Mutations in a nanobody against a DUF7673 domain-containing protein

The target was a DUF7673 domain-containing protein from Hyphomicrobiales.

Target sequence: MDETTRAAFERLLTIARSDTGQSRRVADFILAWWNAMDLGGFDIADLFAVDEAIARDMATVFAYVASRPVAEYPEAYRTEIEDVIQQWRPDVWAKATEAV

Starting nanobody, numbered sequentially along the chain: QVQLQESGGGLVQAGGSLRLSCAASGHTVSELDVGWFRQAPGKEREFVGAIRSEDGSTSYADSVKDRFTISRDNAKNTVYLEMNNLKPEDTAVYYCAAARDPLERVYITFLYLYWGQGTQVTVSS

Predicted complex (target, then binder):
């Protein structure tokens, strides 16, 4: 991941880990990359519901993902992304951590 | 980077046996936590079992314990799921999944980032 994309992703991750009105939409974007099947997708119309700087950072990350020849995920941020899951998908997290 | 391909599915009579293979490419299988999951029509994916990268230890869901065995062949870069005493309830698409970092909870689907396309197992009565 190049420095420009990393910086954009880290700004998005910081916003997703806060509790502002836009944080949920940014979390939706990040979690859709991580595992949309279990954590939900990202509504493209939410690009109209976030600040322009946030939407530009989303576009930067999306362009990076689209350019990958094989599947790639933001694994280096696992700890932070698990916090985002617990914050914005608490029912999914609680159900998944019950006894198997 | 990690690609997985399941094989070995098919139709088998109740009480029979099958061995599924999960061939890994792009990464050394001994460095991966590998989980097996299955999904019957209209149901959520459920945990079957896993083998850990750290020590090669295995764990299994209660419903398959003592009937299923997971093993790893590092020379072939492949993980196996040996299924014995199969029951109609075992009918599902079986998926292997991998994580490059050791997982605290190997039974949680969304912690695995790399998934195969699945192989169908059908157990007839």
């Amino acid at each position: 991941m190049d420095e420009t994309t990393r910086a954009a992703f880290e700004r998005l991750l910081t916003i997703a880990r806060s509790d502002t009105g836009q944080s949920r939409r940014v979390a939706d974007f990040i979690l859709a990359w991580w595992n949309a099947m279990d954590l939900g997708g990202f509504d493209i119309a939410d690009l109209f519901a976030v600040d322009e700087a946030i939407a530009r950072d989303m576009a930067t990350v999306f362009a990076y993902v689209a350019s990958r020849p094989v599947a790639e995920y933001p694994e280096a941020y696992r700890t932070e992304i698990e916090d985002v899951i617990q914050q914005w998908r608490p029912d999914v997290w609680a159900k998944a951590t019950e006894a198997v | 980077q990690v690609q997985l391909q399941e094989s070995g599915g098919g139709l088998v009579q109740a009480g029979g046996s099958l061995r599924l293979s999960c061939a890994a490419s792009g990464h050394t299988v001994s460095e991966l936590d590998v989980g097996w999951f299955r999904q019957a029509p209209g149901k959520e994916r459920e945990f079957v079992g896993a083998i850990r990268s750290e020590d090669g230890s295995t764990s299994y869901a209660d419903s398959v314990k003592d009937r299923f065995t997971i093993s790893r062949d590092n020379a072939k870069n492949t993980v196996y799921l040996e299924m014995n005493n199969l029951k109609p309830e075992d009918t599902a698409v079986y998926y292997c999944a991998a994580a490059r970092d050791p997982l605290e909870r190997v039974y949680i689907t969304f912690l695995y980032l790399y998934w195969g396309q699945g192989t169908q197992v059908t157990v007839s009565s």

All structures and outcomes below were computed, and none was measured in a laboratory.

1. The first design combined Y107L and L113I in the binder's CDR3 loop. Tyr107 had rested against target Thr97 and Val100, and Leu113 against target Trp34, Tyr73 and Glu75. Predicted binding was far weaker than for the starting sequence, which remained the parent. No reliable complex emerged. Losing the ring at 107 or branching closer to the backbone at 113 may have spoiled the fit.

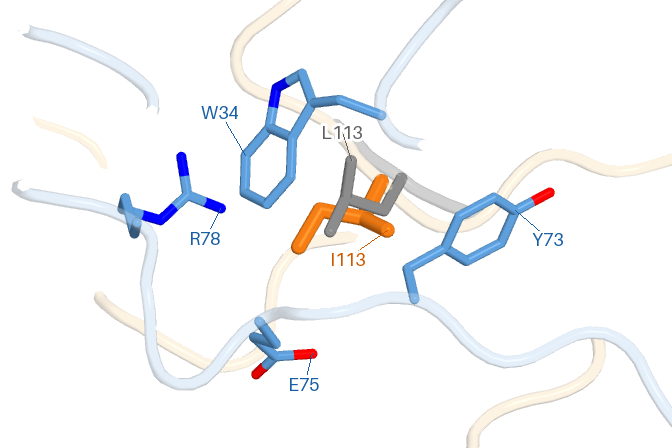
L113I near target Trp34, Tyr73, Glu75 and Arg78, with the old side chain gray, the new one orange and target residues blue. Each close-up shows one of several predicted models, with close polar atoms joined by dashes; the text follows the consensus of the predictions, so the two can differ.

2. Y114M replaced a CDR3 tyrosine that lay against target Tyr73 and Glu75 and hydrogen-bonded to the latter. Computed binding went down, and the parent was kept. Met114 only grazed Glu75, and the salt bridge from binder Asp101 to target Arg78 was among the contacts lost elsewhere. A flexible methionine probably could not reproduce the ring's fit against Tyr73.

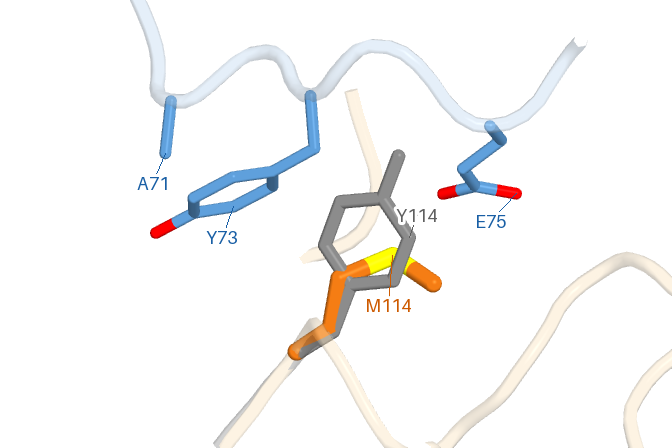
Y114M with target Ala71, Tyr73 and Glu75.

3. Y112I changed a CDR3 residue that only brushed target Asn35. The design scored below the parent sequence and was dropped. Ile112 made the same marginal contact, while binder Asp101 sat close to the like-charged target Glu75. The direct contacts did not explain the result, but the tyrosine may have supported the loop's shape.

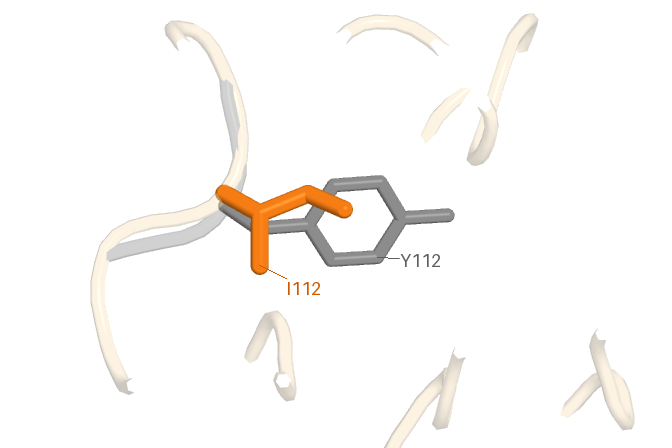
Y112I, with no target residue near enough to be drawn.

4. Y107H and T109A altered the binder tyrosine beside target Thr97 and Val100 and the threonine that hydrogen-bonded to target Asp38. Predicted binding was essentially unchanged, so the parent stood. His107 stayed against Val100 and hydrogen-bonded to the backbone of target Ala96, whereas Ala109 only skimmed Asn35 and Asp38. The bond to Asp38 was either dispensable or offset by the new one.

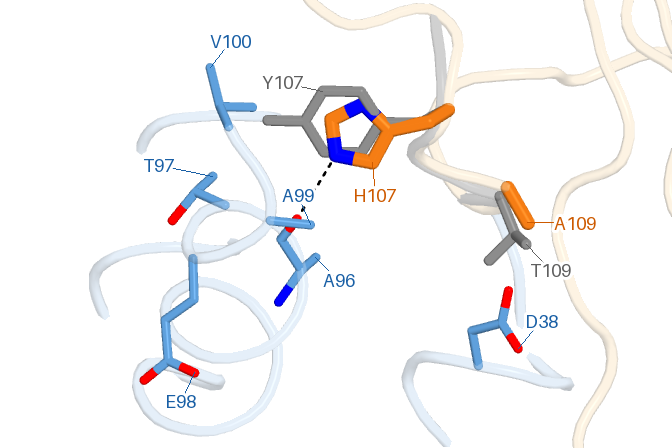
Y107H and T109A with target Asp38 and the stretch from Ala96 to Val100.

5. Y112T placed a small polar residue at the binder position that faintly touched target Asn35. It was predicted to be severely damaging and was discarded. The complex could not be modelled with confidence. Together with Y112I, this suggested a structural role for Tyr112 that neither smaller, β-branched residue could fill.

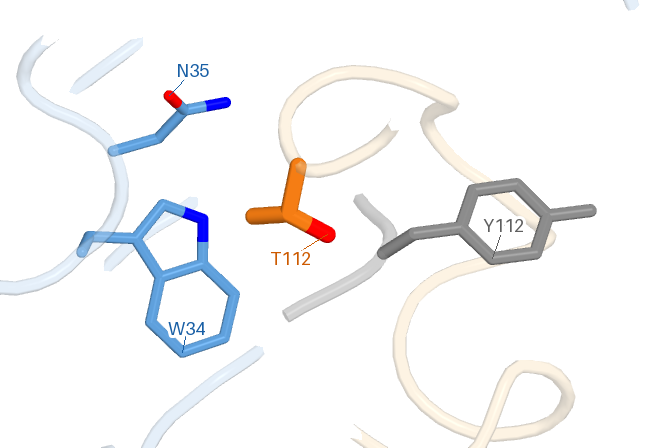
Y112T with target Trp34 and Asn35.

6. R105Y exchanged a CDR3 arginine that leaned on target Thr97. Predicted binding was improved, and this design became the parent sequence. Tyr105 kept the Thr97 contact and also reached target Trp93, probably because a flat ring suited that aromatic surface better than a flexible, charged chain. Binder Gln1 traded a backbone hydrogen bond with target Ala71 for contact with Val70, as it had in designs 2 and 4 without benefit.

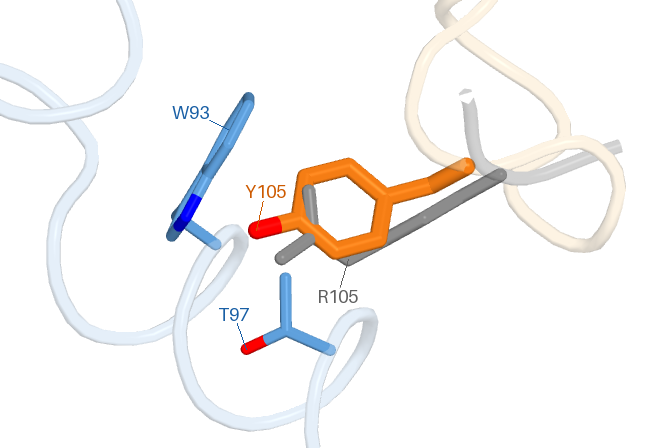
R105Y with target Trp93 and Thr97.

7. R100L, Y107H and L113N were introduced together. Binder Arg100 had formed a salt bridge with target Glu75, Tyr107 had contacted Thr97 and Val100, and Leu113 had sat against Trp34, Tyr73 and Glu75. The design scored about level with the parent and was not adopted. Leu100 still touched Glu75, His107 hydrogen-bonded to the target backbone at Ala96 and Ala99, and Asn113 bonded to Arg78 and the Trp34 backbone. These bonds may have balanced the loss of the salt bridge and of Tyr105's contact with Trp93.

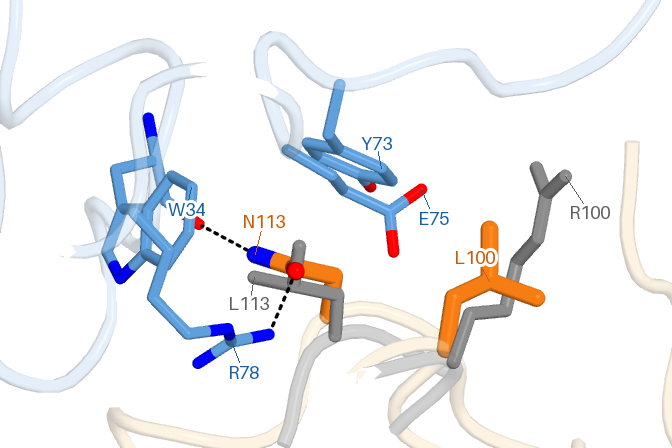
L113N and R100L with target Trp34, Tyr73, Glu75 and Arg78.

8. L113N was next made alone, replacing the binder leucine beside target Trp34, Tyr73 and Glu75. Computed binding went down sharply, and the parent was retained. No dependable binding mode was found. An amide was probably a poor substitute for a nonpolar group on this aromatic patch, although design 7 showed that accompanying mutations could offset the cost.

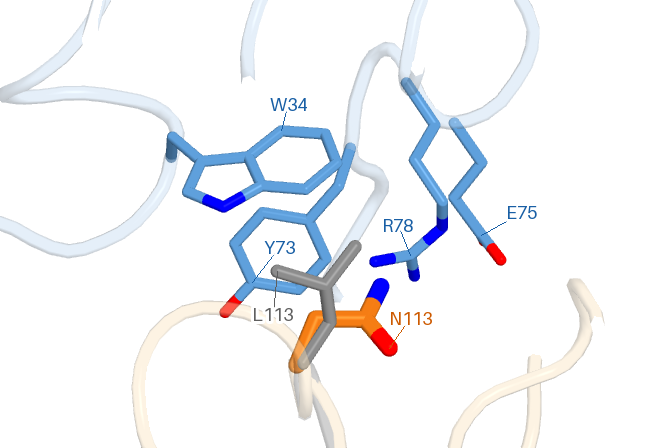
L113N laid onto the parent's pose, with target Trp34, Tyr73, Glu75 and Arg78.

9. This design carried I108P, F110L and Y114N. Binder Ile108 had touched target Ala96 and Thr97, and Tyr114 had touched Tyr73 and Glu75. Phe110 had nestled among target Asn35, Asp38, Leu39, Ile85, Val92, Trp93 and Ala96, with a backbone hydrogen bond to Trp34. Predicted binding was greatly reduced, and the mutations were dropped. The complex was too uncertain to interpret. Leucine may have underfilled the pocket, but the backbone constraint of proline or the missing ring at 114 could also have been responsible.

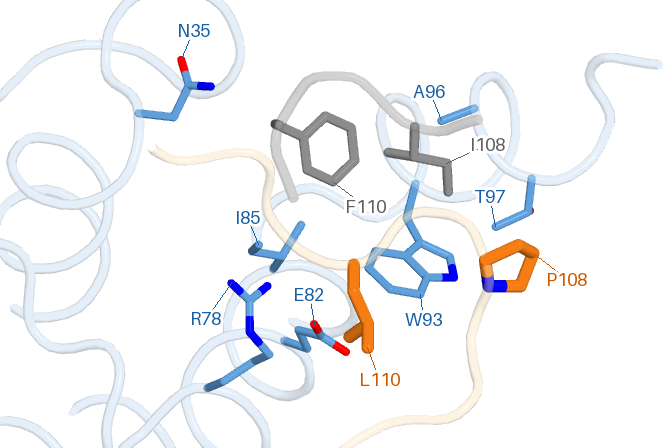
F110L and I108P laid onto the parent's pose, with target Asn35, Arg78, Glu82, Ile85, Trp93, Ala96 and Thr97.

10. I108V, F110Y and Y114G changed the same binder residues, which had contacted target Ala96 and Thr97, the pocket by Trp93, and Tyr73 and Glu75, respectively. The design scored far below the parent, which stayed in place. It gave no credible bound structure. An added hydroxyl may have fitted badly in the largely nonpolar pocket, while the other mutations removed contact surface.

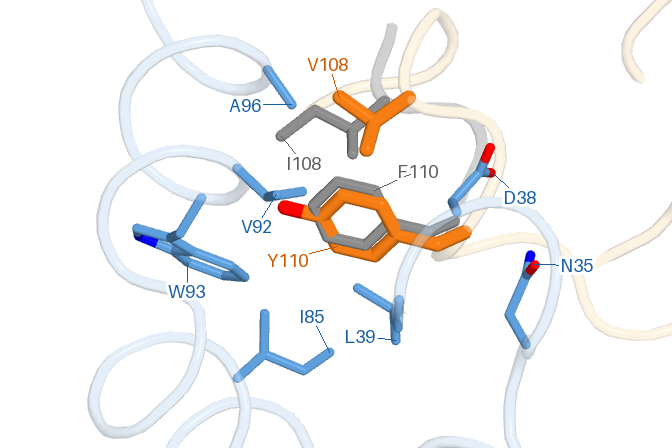
F110Y and I108V with target Asn35, Asp38, Leu39, Ile85, Val92, Trp93 and Ala96.

11. L103K, Y107F and F110Y affected a CDR3 leucine lying against target Arg78, the tyrosine that hydrogen-bonded to the target Thr97 backbone, and the pocket phenylalanine. Predicted binding was much weaker, and none was carried forward. The binder could not be placed reliably. Tyr110 was again a suspect, but Lys103 would also have brought a positive charge near Arg78, and Phe107 lacked a hydrogen-bonding group.

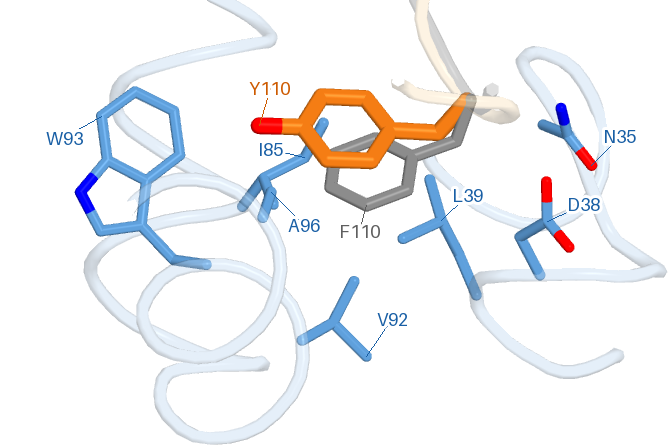
F110Y with target Asn35, Asp38, Leu39, Ile85, Val92, Trp93 and Ala96.

12. R100L and L113N were paired, replacing the binder's salt bridge partner for target Glu75 and its leucine against Trp34, Tyr73 and Glu75. The pair was predicted to be tolerated, without displacing the parent. Leu100 made a backbone hydrogen bond to Glu75, and Asn113 again bonded to Arg78 and the Trp34 backbone. Comparison with design 8 indicated that Leu100 made Asn113 acceptable, perhaps by letting the loop settle differently.

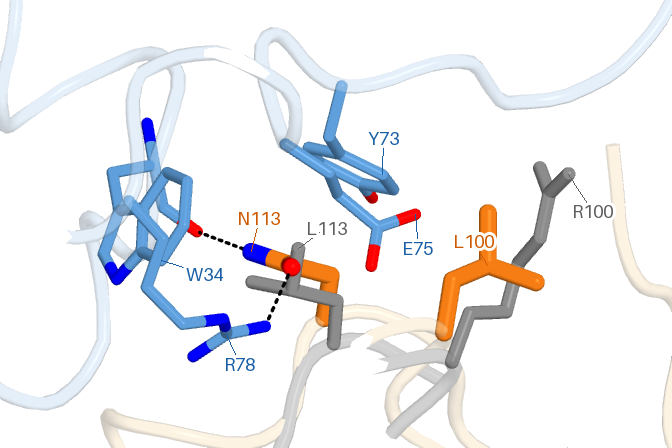
L113N and R100L beside target Trp34, Tyr73, Glu75 and Arg78.

13. R100L alone removed the binder arginine paired with target Glu75. Computed binding stayed about the same, and the parent was kept. Leu100 lay against Glu75 and bonded to it through the backbone, while binder Tyr114 lost its contacts with that residue. The salt bridge thus appeared replaceable.

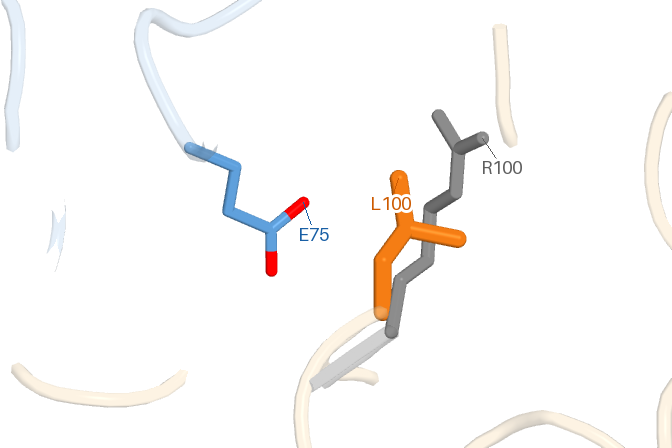
R100L with target Glu75.

14. Y107W and F110N changed the binder rings that sat by target Thr97 and Val100 and in the pocket lined by Leu39, Ile85, Val92 and Trp93. The combination was predicted to be highly damaging and was set aside. No trustworthy interface was obtained. A small polar asparagine probably left the pocket poorly filled, although the bulk of Trp107 may have contributed.

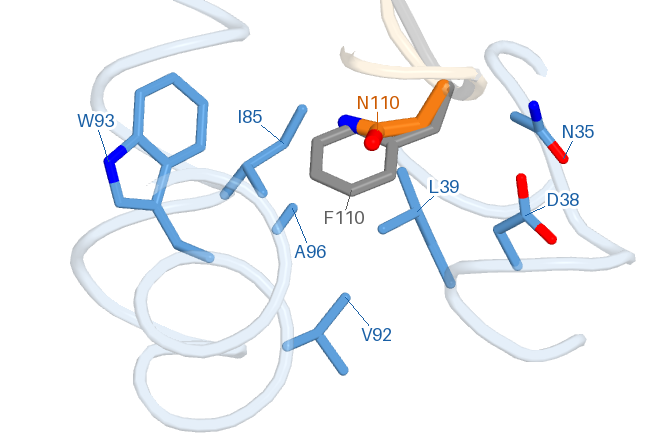
F110N laid onto the parent's pose, with target Asn35, Asp38, Leu39, Ile85, Val92, Trp93 and Ala96.

15. D101T and L103I altered the CDR3 residues facing target Arg78, where Asp101 had formed a salt bridge and Leu103 had rested. Computed binding went up, making this the parent sequence. Thr101 hydrogen-bonded to both Glu75 and Arg78, and binder Arg100 gained a backbone bond to Glu75. Ile103 only grazed Arg78, Tyr114 left Glu75, and Tyr105 left Thr97. A neutral hydroxyl may have suited these oppositely charged target residues better than a carboxylate, though neither mutation was tested alone.

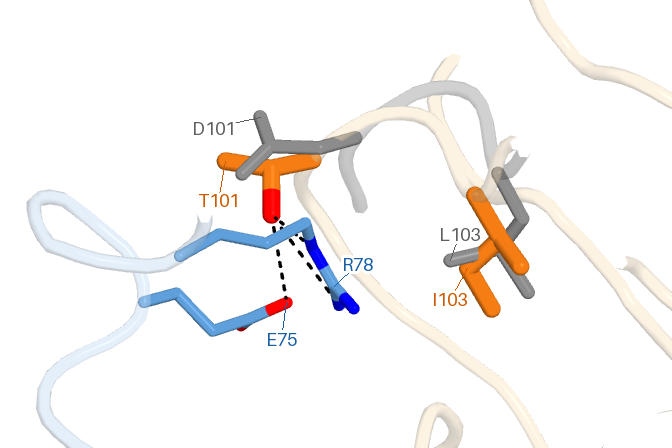
D101T and L103I with target Glu75 and Arg78.

16. D33E, R100L and L113F were combined. Binder Asp33, in CDR1, had made no persistent target contact, Arg100 had touched and backbone-bonded to target Glu75, and Leu113 had lain against Trp34, Tyr73 and Glu75. Predicted binding was stronger, and all three were kept. Glu33 likewise had no lasting contact, while Leu100 and Phe113 retained their predecessors' partners. Binder Pro102 gained a backbone hydrogen bond to Arg78, Ile103 settled against Arg78, and Ile108 shifted from Thr97 to Trp93, while Thr109 lost its bond to Asp38. The larger ring at 113 plausibly covered the aromatic patch better, but its effect was not isolated.

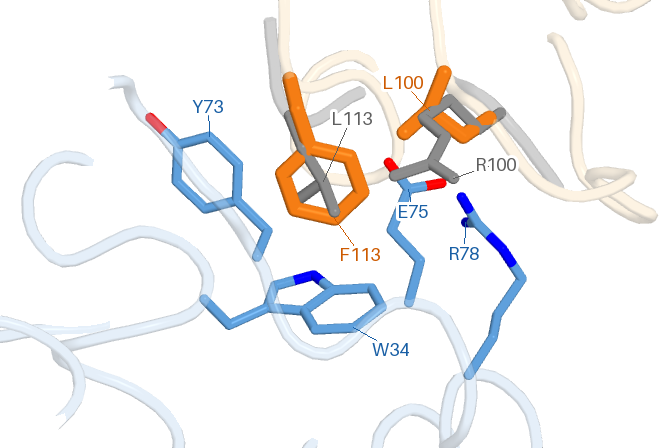
L113F and R100L with target Trp34, Tyr73, Glu75 and Arg78.

Design 16 was the best overall, carrying D33E, R100L, D101T, L103I, R105Y and L113F. Its interface was modelled with confidence, and its predicted binding was far stronger than that of the starting nanobody.

Final sequence: QVQLQESGGGLVQAGGSLRLSCAASGHTVSELEVGWFRQAPGKEREFVGAIRSEDGSTSYADSVKDRFTISRDNAKNTVYLEMNNLKPEDTAVYYCAAALTPIEYVYITFLYFYWGQGTQVTVSS

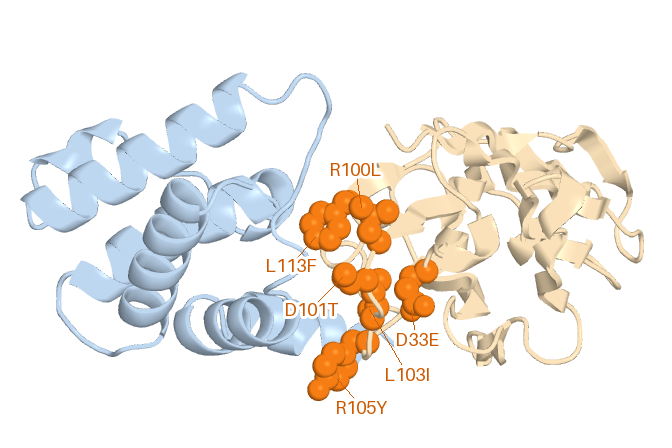
The final complex, with the target pale blue, the binder pale orange and side chains that differ from the start as orange spheres.

For this target, the predictions favored an interface carried by CDR3, with a framework salt bridge from binder Glu44 to target Lys95. At its center, binder Phe110 filled the pocket formed by target Leu39, Ile85, Val92, Trp93 and Ala96. Every design replacing it scored far lower, although each also carried other mutations. Around it, the models favored aromatic or nonpolar binder residues: Tyr105 and Ile108 against target Trp93, Tyr107 against Thr97, Leu111 against Trp34 and Glu82, Phe113 against Trp34 and Tyr73, and Tyr114 against Tyr73.

At target Glu75 and Arg78, the favored arrangement used a neutral hydroxyl at binder position 101, backbone hydrogen bonds from residues 100 to 102 and 111, and aliphatic side chains at 100 and 103. Salt bridges there appeared unnecessary. The predictions argued against replacing Phe110, removing the ring at 114, introducing asparagine at 113 without leucine at 100, or shrinking Tyr112, which mattered despite hardly meeting the target.